Ranking antibody variants against a DUF4145 domain-containing protein

The target was a eukaryotic DUF4145 domain-containing protein: MGQGSSKYAHASNDYELVIKCSKELEFILEHDFSATGRGLHEKISSATNLPPELARQMRYLATIRNKLIHERGFDAIPDRANFIAKFEQSAKELETIVKARRGPSGDGACIIM

The starting antibody Fv, numbered sequentially along each chain (H: for heavy, L: for light, no prefix for the target), was: VH: QVQLQESGPGLVKPSETLSLTCTVSGFSVSTALIHWVRQAPGKGLEWLGVIYHGGATHYNTPFTSRLTISVDTSKNQFSLKLSSVTAADTAVYYCARENDLYFDHWGQGTLVTVSS VL: EIVLTQSPDFQSVTPKEKVTITCRASQSVSGVLHWYQQKPDQSPKLLIKHATTLQSGIPSRFSGSGSGTDFTLTINSLEAEDAATYYCQQGLTTPLTFGQGTKLEIK

The two are predicted to dock like this:
Amino acid sequence: MGQGSSKYAHASNDYELVIKCSKELEFILEHDFSATGRGLHEKISSATNLPPELARQMRYLATIRNKLIHERGFDAIPDRANFIAKFEQSAKELETIVKARRGPSGDGACIIM
Amino acid sequence: QVQLQESGPGLVKPSETLSLTCTVSGFSVSTALIHWVRQAPGKGLEWLGVIYHGGATHYNTPFTSRLTISVDTSKNQFSLKLSSVTAADTAVYYCARENDLYFDHWGQGTLVTVSS
Amino acid sequence: EIVLTQSPDFQSVTPKEKVTITCRASQSVSGVLHWYQQKPDQSPKLLIKHATTLQSGIPSRFSGSGSGTDFTLTINSLEAEDAATYYCQQGLTTPLTFGQGTKLEIK
């Protein structure tokens, strides 16, 4: 796993970071969890069989993204390292669930981090 | 427009089961996250548990053996059952809707007194 | 379990004065910290969500600040109707927890 040098730690600013993270989570939820809706919050709500604490963690990420985009005066992630860690943990947990649903020889398991 | 209302008996005998209903309107029960919170007279707020989409539950540690939270989507009702009650369970019981990790709406609360 | 400790427990204040209430978490709550107002015989009412965001319909004299473990609710120019008990609440990790409350009274 890319713990020593996450590609998300290299985002040039916090706006780029939340956009990249949101796109990754939304893609996984839409394609592997039957999620619908226009944004990350809606997709979390519509996703099938999401573990409750994983969903709660992703709602935190979505809230930070939405504050950066919509809230005047909110211009940085308060704890950037924590945001990245929670995002990476969420993505990894989602992929683990996907692999378990498809089985060990499944055709959706190739990930490059 | 969003409403939550708790109902149930106001008096329960020790060792019996406390049973409450939260009737909701103005939002879809299939997307709702409903929590139960209680407040002993003159005391602070205590989180009891939550029911998630799809029916999964999560209970506060002291209540895991005694608490059941459930939903009846056809009646727009959430239910709480707390077994083997004692006087320490005397409290106002609230249901609350979670939105975006906060409670945006609360019921009026219902007082349950546990007494012989 | 994340313990939230409010300060002060009680405060008697003069109208029009500024009031500050603090909430300290035993570990980081990542800004997922909310403030509620509760008047006698009423249910709690949301004031501030996610540390800093004012809930719709709440007067602008209320504001919130802080991150990580240290949070503050501020009431600028206190009004008589602000006499109530105030609770902080963390929503990040179950079990969800509340502070012990801060009771405000008007002199």

Every structure and binding outcome here was predicted by computation rather than measured.

The first variant changed H:glycine 54 to glutamate and H:aspartate 100 to glutamate. H:Gly54 had no lasting contact, while H:Asp100 hydrogen-bonded to His41 and Thr63. Carrying both, the binder was predicted to attach less firmly. It had no reliable pose to explain why, and the start remained the template, the best design so far.

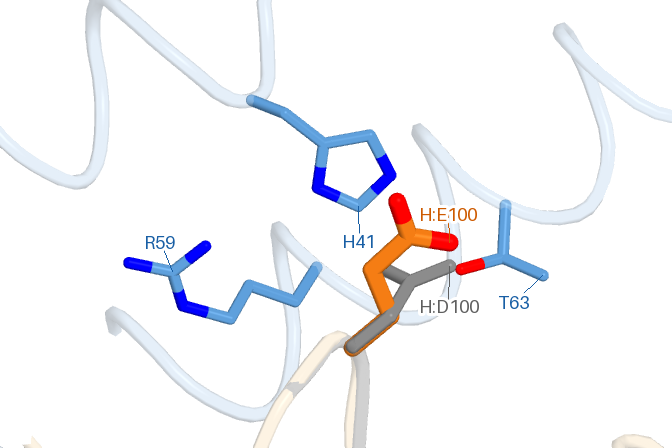
H:aspartate 100 to glutamate, overlaid on the template's pose near His41, Arg59 and Thr63, with the old side chain gray, the new one orange and target residues blue. In every panel, a dashed line is a polar contact in that particular model; the discussion ignores those that don't recur across predictions.

Next came L:serine 30 to threonine. The serine lay against Tyr60 and hydrogen-bonded to Asn82. With this change, the target was expected to find the binder a looser partner. Its placement was uncertain, though threonine's branch near the backbone may have fitted poorly.

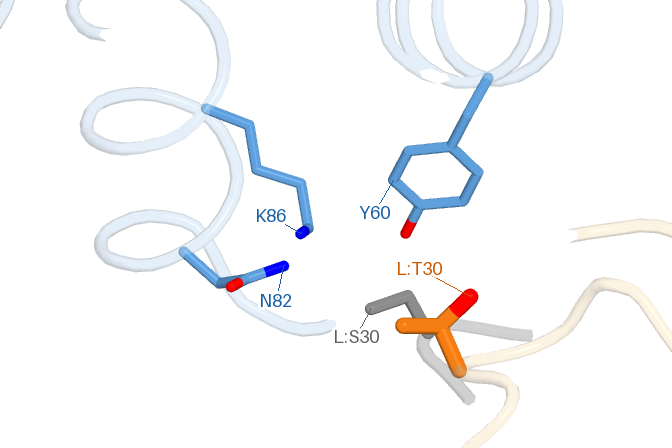
L:serine 30 to threonine, with Tyr60, Asn82 and Lys86.

Changing H:tyrosine 52 to arginine replaced a ring that rested on Pro52. The modelled complex appeared far less stable than the template's. No dependable pose emerged, but aromatic rings stack well on proline, and a flexible, charged chain was probably a poor substitute.

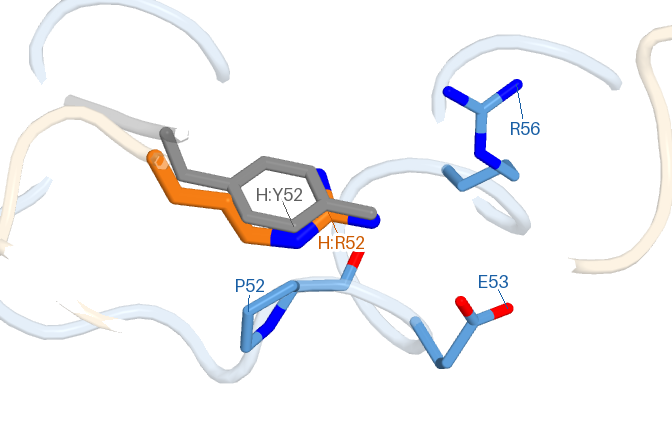
H:tyrosine 52 to arginine, overlaid on the template's pose near Pro52, Glu53 and Arg56.

H:histidine 53 to tyrosine was paired with L:leucine 96 to methionine. The old residues only grazed Ser45 and Arg56, respectively. The pair sharply reduced predicted affinity. The binder could not be placed reliably, and neither change could be blamed alone.

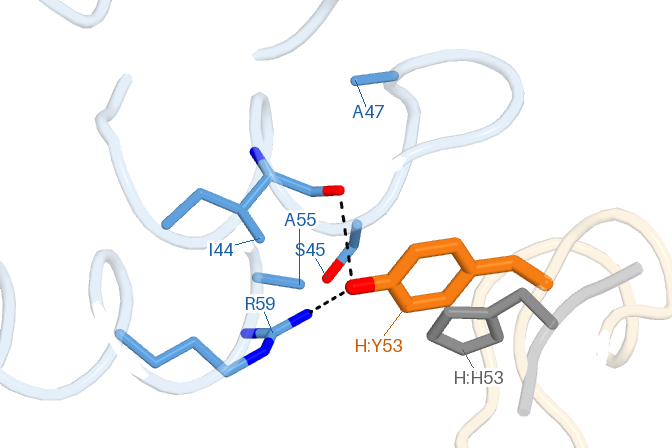
H:histidine 53 to tyrosine, with Ser45, Ala47 and Arg59.

L:threonine 52 to glutamate altered a hydrogen-bond partner of Lys67. It scarcely moved computed binding, so the template stayed. Despite their opposite charges, the glutamate formed no lasting contact with Lys67, and L:His50 lost its backbone hydrogen bond to that residue. These bonds apparently mattered little.

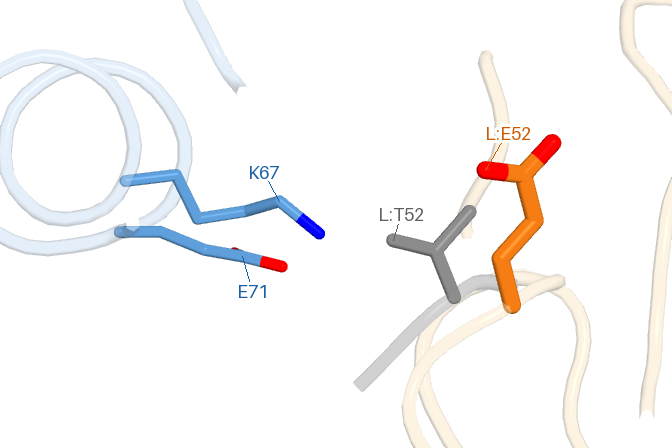
L:threonine 52 to glutamate, with Lys67 and Glu71.

L:serine 30 to leucine revisited the contact with Tyr60 and Asn82. This variant was predicted to be neither stronger nor weaker, and was not kept. Leucine leaned on both residues, its packing perhaps offsetting the lost hydrogen bond.

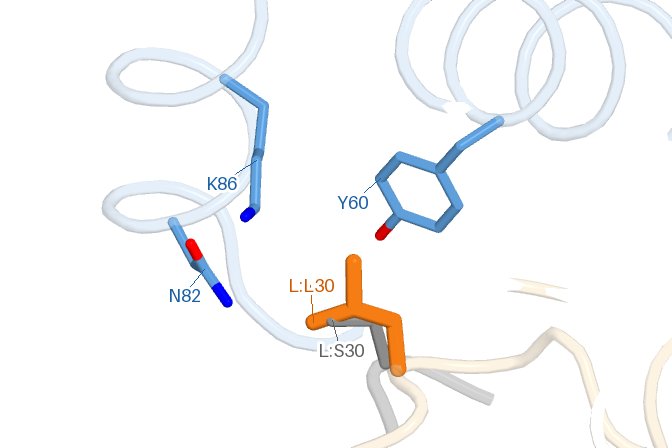
L:serine 30 to leucine, with Tyr60, Asn82 and Lys86.

H:aspartate 100 to glutamate was then made alone, at the residue hydrogen-bonded to His41 and Thr63. Carrying it, the binder was predicted to attach more firmly and became the template. The longer side chain packed against His41 without those bonds, so the contacts did not readily explain the gain. The first variant's setback now pointed to H:Glu54, alone or in combination.

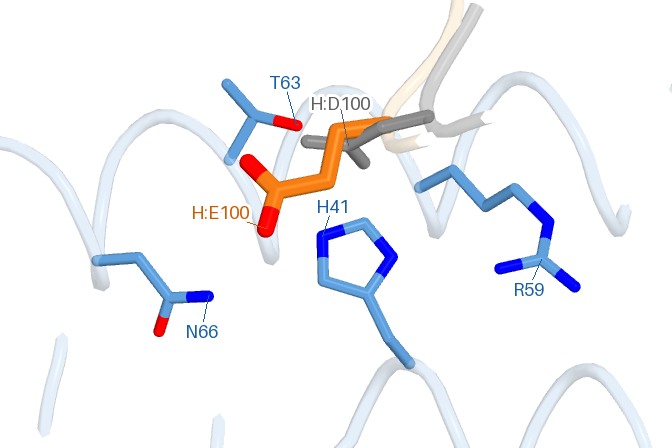
H:aspartate 100 to glutamate, with His41, Arg59, Thr63 and Asn66.

L:valine 32 to isoleucine enlarged a side chain resting on Tyr60. The target was expected to find this a far tighter partner, and the change joined the template. Isoleucine still met Tyr60, and its extra carbon may have filled the space better. Elsewhere, H:Leu33 reached Arg59, H:Glu100 left His41, and L:His50 traded its backbone hydrogen bond to Lys67 for a side-chain one.

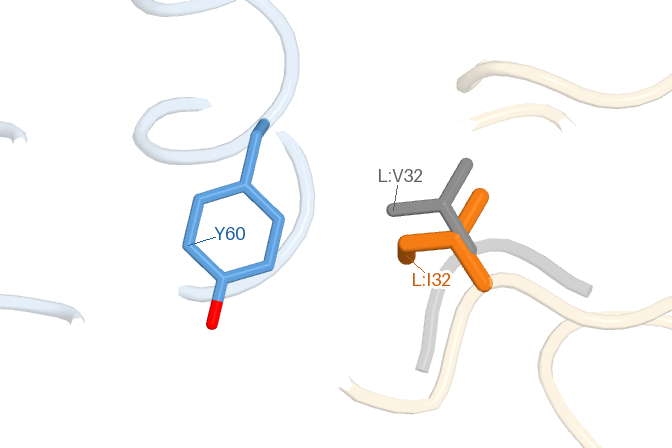
L:valine 32 to isoleucine, with Tyr60.

The next variant combined L:glycine 91 to leucine with L:leucine 96 to arginine. Both old residues met Arg56, the glycine through a backbone hydrogen bond and the leucine by packing. The computed complex appeared far less stable than the template's. It had no trustworthy pose; crowding and charge repulsion near Arg56 were both plausible causes.

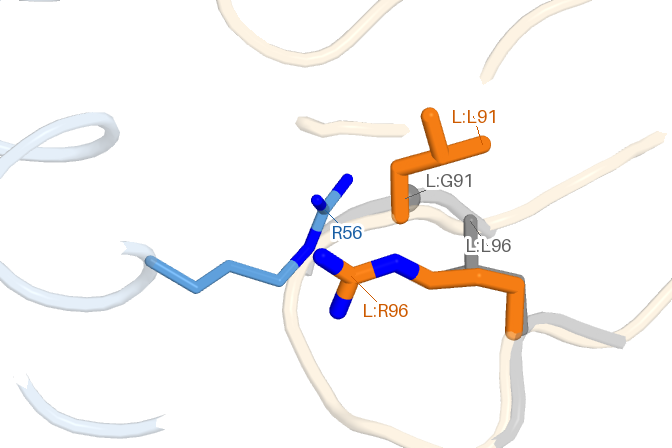
L:glycine 91 to leucine and L:leucine 96 to arginine, overlaid on the template's pose near Arg56.

L:glycine 91 to tyrosine changed just the backbone partner of Arg56. The substitution greatly reduced predicted affinity. Tyrosine kept the bond and packed on Arg56, and new contacts formed nearby, but H:Glu98 lost its salt bridge to that arginine and H:Leu101 its packing there. The ring probably displaced better partners.

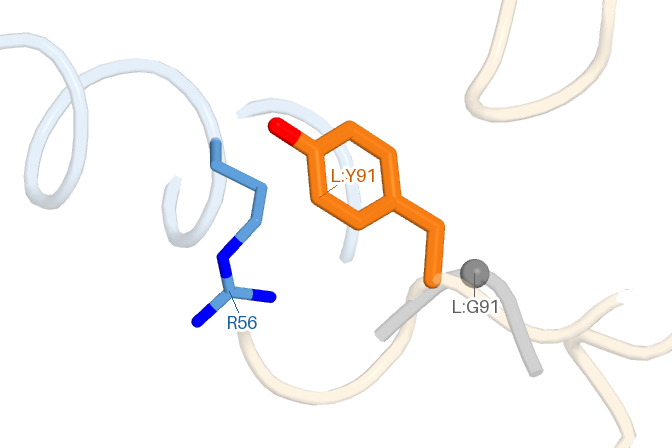
L:glycine 91 to tyrosine, with Arg56.

H:alanine 56 to leucine came with L:serine 30 to isoleucine. The alanine brushed Pro52, and the serine engaged Tyr60 and Asn82. Together, the changes severely impaired modelled binding. H:Leu56 only skimmed Leu50, L:Ile30 lay on Tyr60 and Pro78, and the hydrogen bonds to Asn82 and from L:His50 to Lys67 disappeared. Isoleucine branches as threonine does, a possible shared liability, though its effect was not isolated.

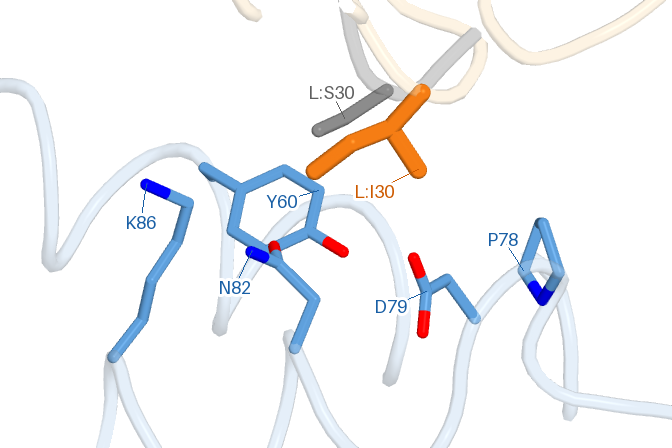
L:serine 30 to isoleucine, with Tyr60, Pro78 and Asn82.

H:leucine 33 to tyrosine replaced a residue lying against Arg59. This variant was computed to be a weaker binder than the template. The tyrosine hardly reached Arg59, and hydrogen bonds around Lys67 were reshuffled, suggesting that the rigid ring shifted the fit.

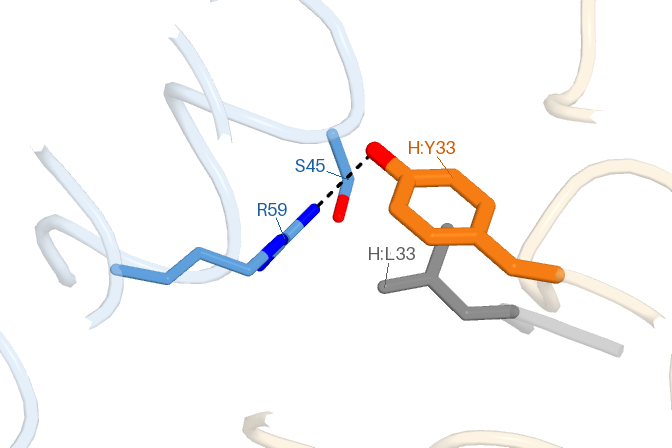
H:leucine 33 to tyrosine, with Ser45 and Arg59.

Another pairing took H:histidine 58 to valine and H:glutamate 100 to lysine. The histidine packed against and hydrogen-bonded to Glu53, while the glutamate now bonded to Asn66. Carrying both changes, the binder was predicted to attach far less firmly. Its position was unresolved, and either the lost histidine or the reversed charge could have been responsible.

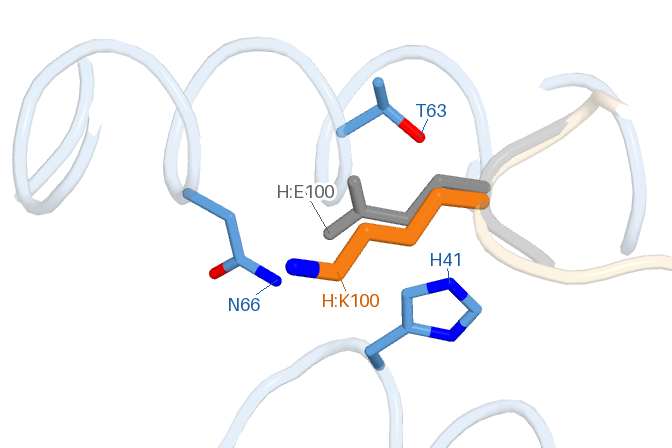
H:glutamate 100 to lysine, overlaid on the template's pose near His41, Thr63 and Asn66.

L:leucine 96 to glutamine put a polar group where leucine had packed on Arg56. The target was expected to find this a looser partner. Glutamine only grazed Arg56, H:His58 stopped packing on Glu53, and L:His50 lost its hydrogen bond to Lys67. A nonpolar side chain may have supported the arginine better.

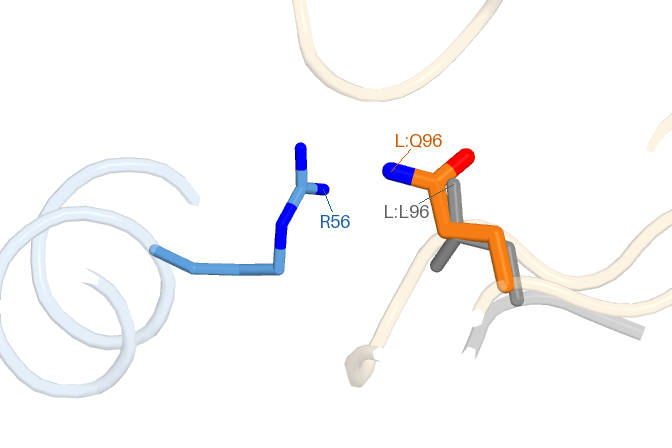
L:leucine 96 to glutamine, with Arg56.

H:histidine 53 to lysine was combined with L:glycine 31 to valine. The histidine now rested on Ser45, and the glycine had no regular partner. The modelled complex appeared more stable, and both changes entered the template. Lysine hydrogen-bonded to the backbone of Ser45 and Ala47, while valine packed against Lys67 and Phe74. Either addition might have outweighed losses such as the H:Leu33 contact with Arg59 and the L:Ser30 bond to Asn82.

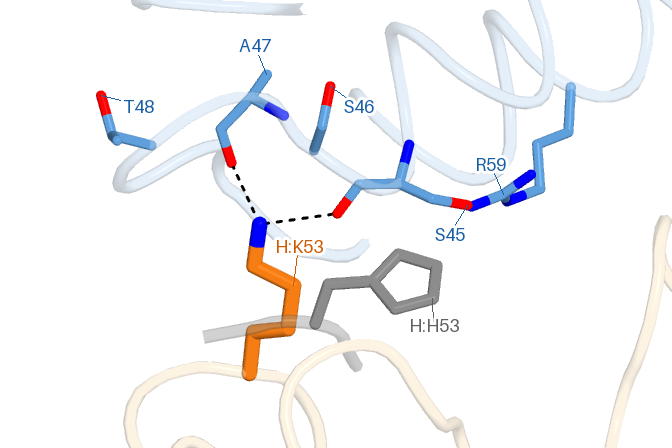
H:histidine 53 to lysine, with Ser45, Ser46 and Ala47.

H:tyrosine 52 to tryptophan enlarged the ring on Pro52. The substitution was roughly neutral for predicted affinity and was not kept. Tryptophan still covered the proline, although some light-chain contacts with Lys67 and Glu71 lapsed. An aromatic face seemed to matter more than its size.

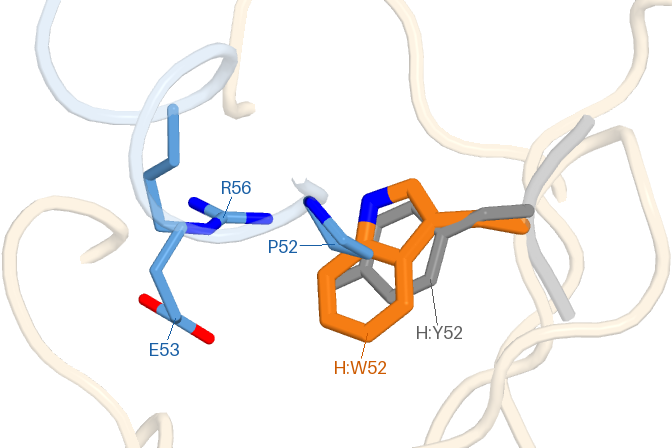
H:tyrosine 52 to tryptophan, with Pro52, Glu53 and Arg56.

H:leucine 33 to isoleucine altered a residue that no longer touched the target consistently. It left computed binding about the same, and the template stood. Isoleucine also stayed out of contact, which probably explained the indifference.

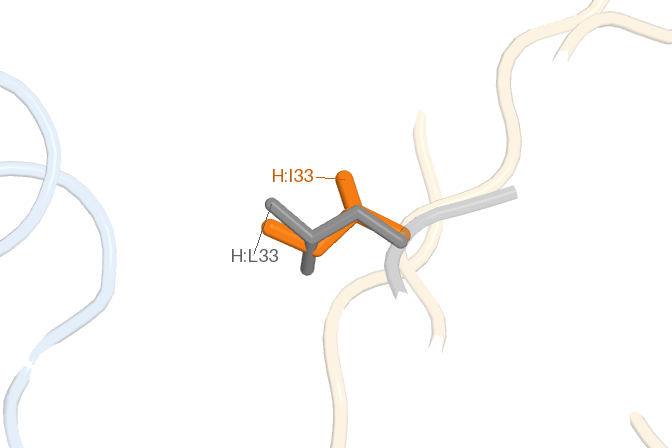
H:leucine 33 to isoleucine, with no target residue near enough to draw.

L:threonine 94 to glutamine accompanied L:leucine 96 to phenylalanine. The threonine hydrogen-bonded to Glu53, and the leucine now just brushed Arg56. This variant was predicted to be much the weaker binder. No convincing pose emerged, but the larger side chains may have crowded that helix.

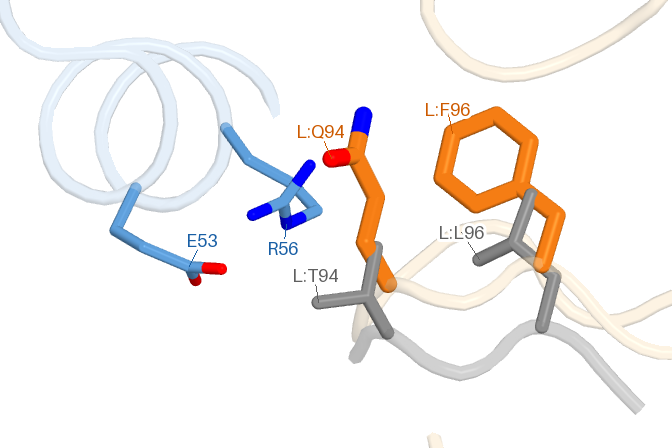
L:threonine 94 to glutamine and L:leucine 96 to phenylalanine, with Glu53 and Arg56.

The best design overall carried H:Lys53, H:Glu100, L:Val31 and L:Ile32, had a confidently modelled interface, and was predicted to bind far better than the start.

Its sequence was: VH: QVQLQESGPGLVKPSETLSLTCTVSGFSVSTALIHWVRQAPGKGLEWLGVIYKGGATHYNTPFTSRLTISVDTSKNQFSLKLSSVTAADTAVYYCARENELYFDHWGQGTLVTVSS VL: EIVLTQSPDFQSVTPKEKVTITCRASQSVSVILHWYQQKPDQSPKLLIKHATTLQSGIPSRFSGSGSGTDFTLTINSLEAEDAATYYCQQGLTTPLTFGQGTKLEIK

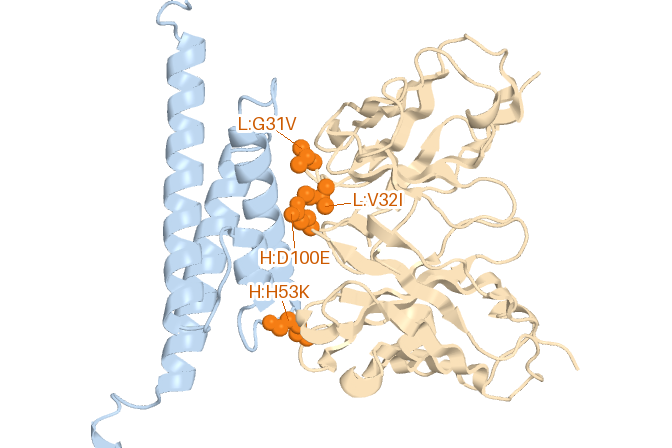
The whole final complex, with the target pale blue, the binder pale orange and side chains that differ from the start as orange spheres.

For this target, the predictions favored a close fit around Arg56 and Tyr60. Arg56 took a salt bridge from acidic H:Glu98, packing from H:Leu101 and a backbone bond from tiny L:Gly91. Tyr60 suited aliphatic neighbors, namely H:Leu101, L:Leu92 and especially L:Ile32. Around that center, the models preferred an aromatic ring at H:52 over Pro52, glutamate at H:100 beside His41, and leucine at L:96. Lysine at H:53 and valine at L:31 were favored as a pair, reaching the backbone near Ser45 and the surface around Phe74.

The predictions argued against bulk at L:91, arginine at H:52, tyrosine at H:33, glutamine at L:96 and probably branching near the backbone at L:30. Some hydrogen bonds could be surrendered without predicted cost, but every variant that altered L:Gly91 or L:Leu96 beside Arg56 fared worse.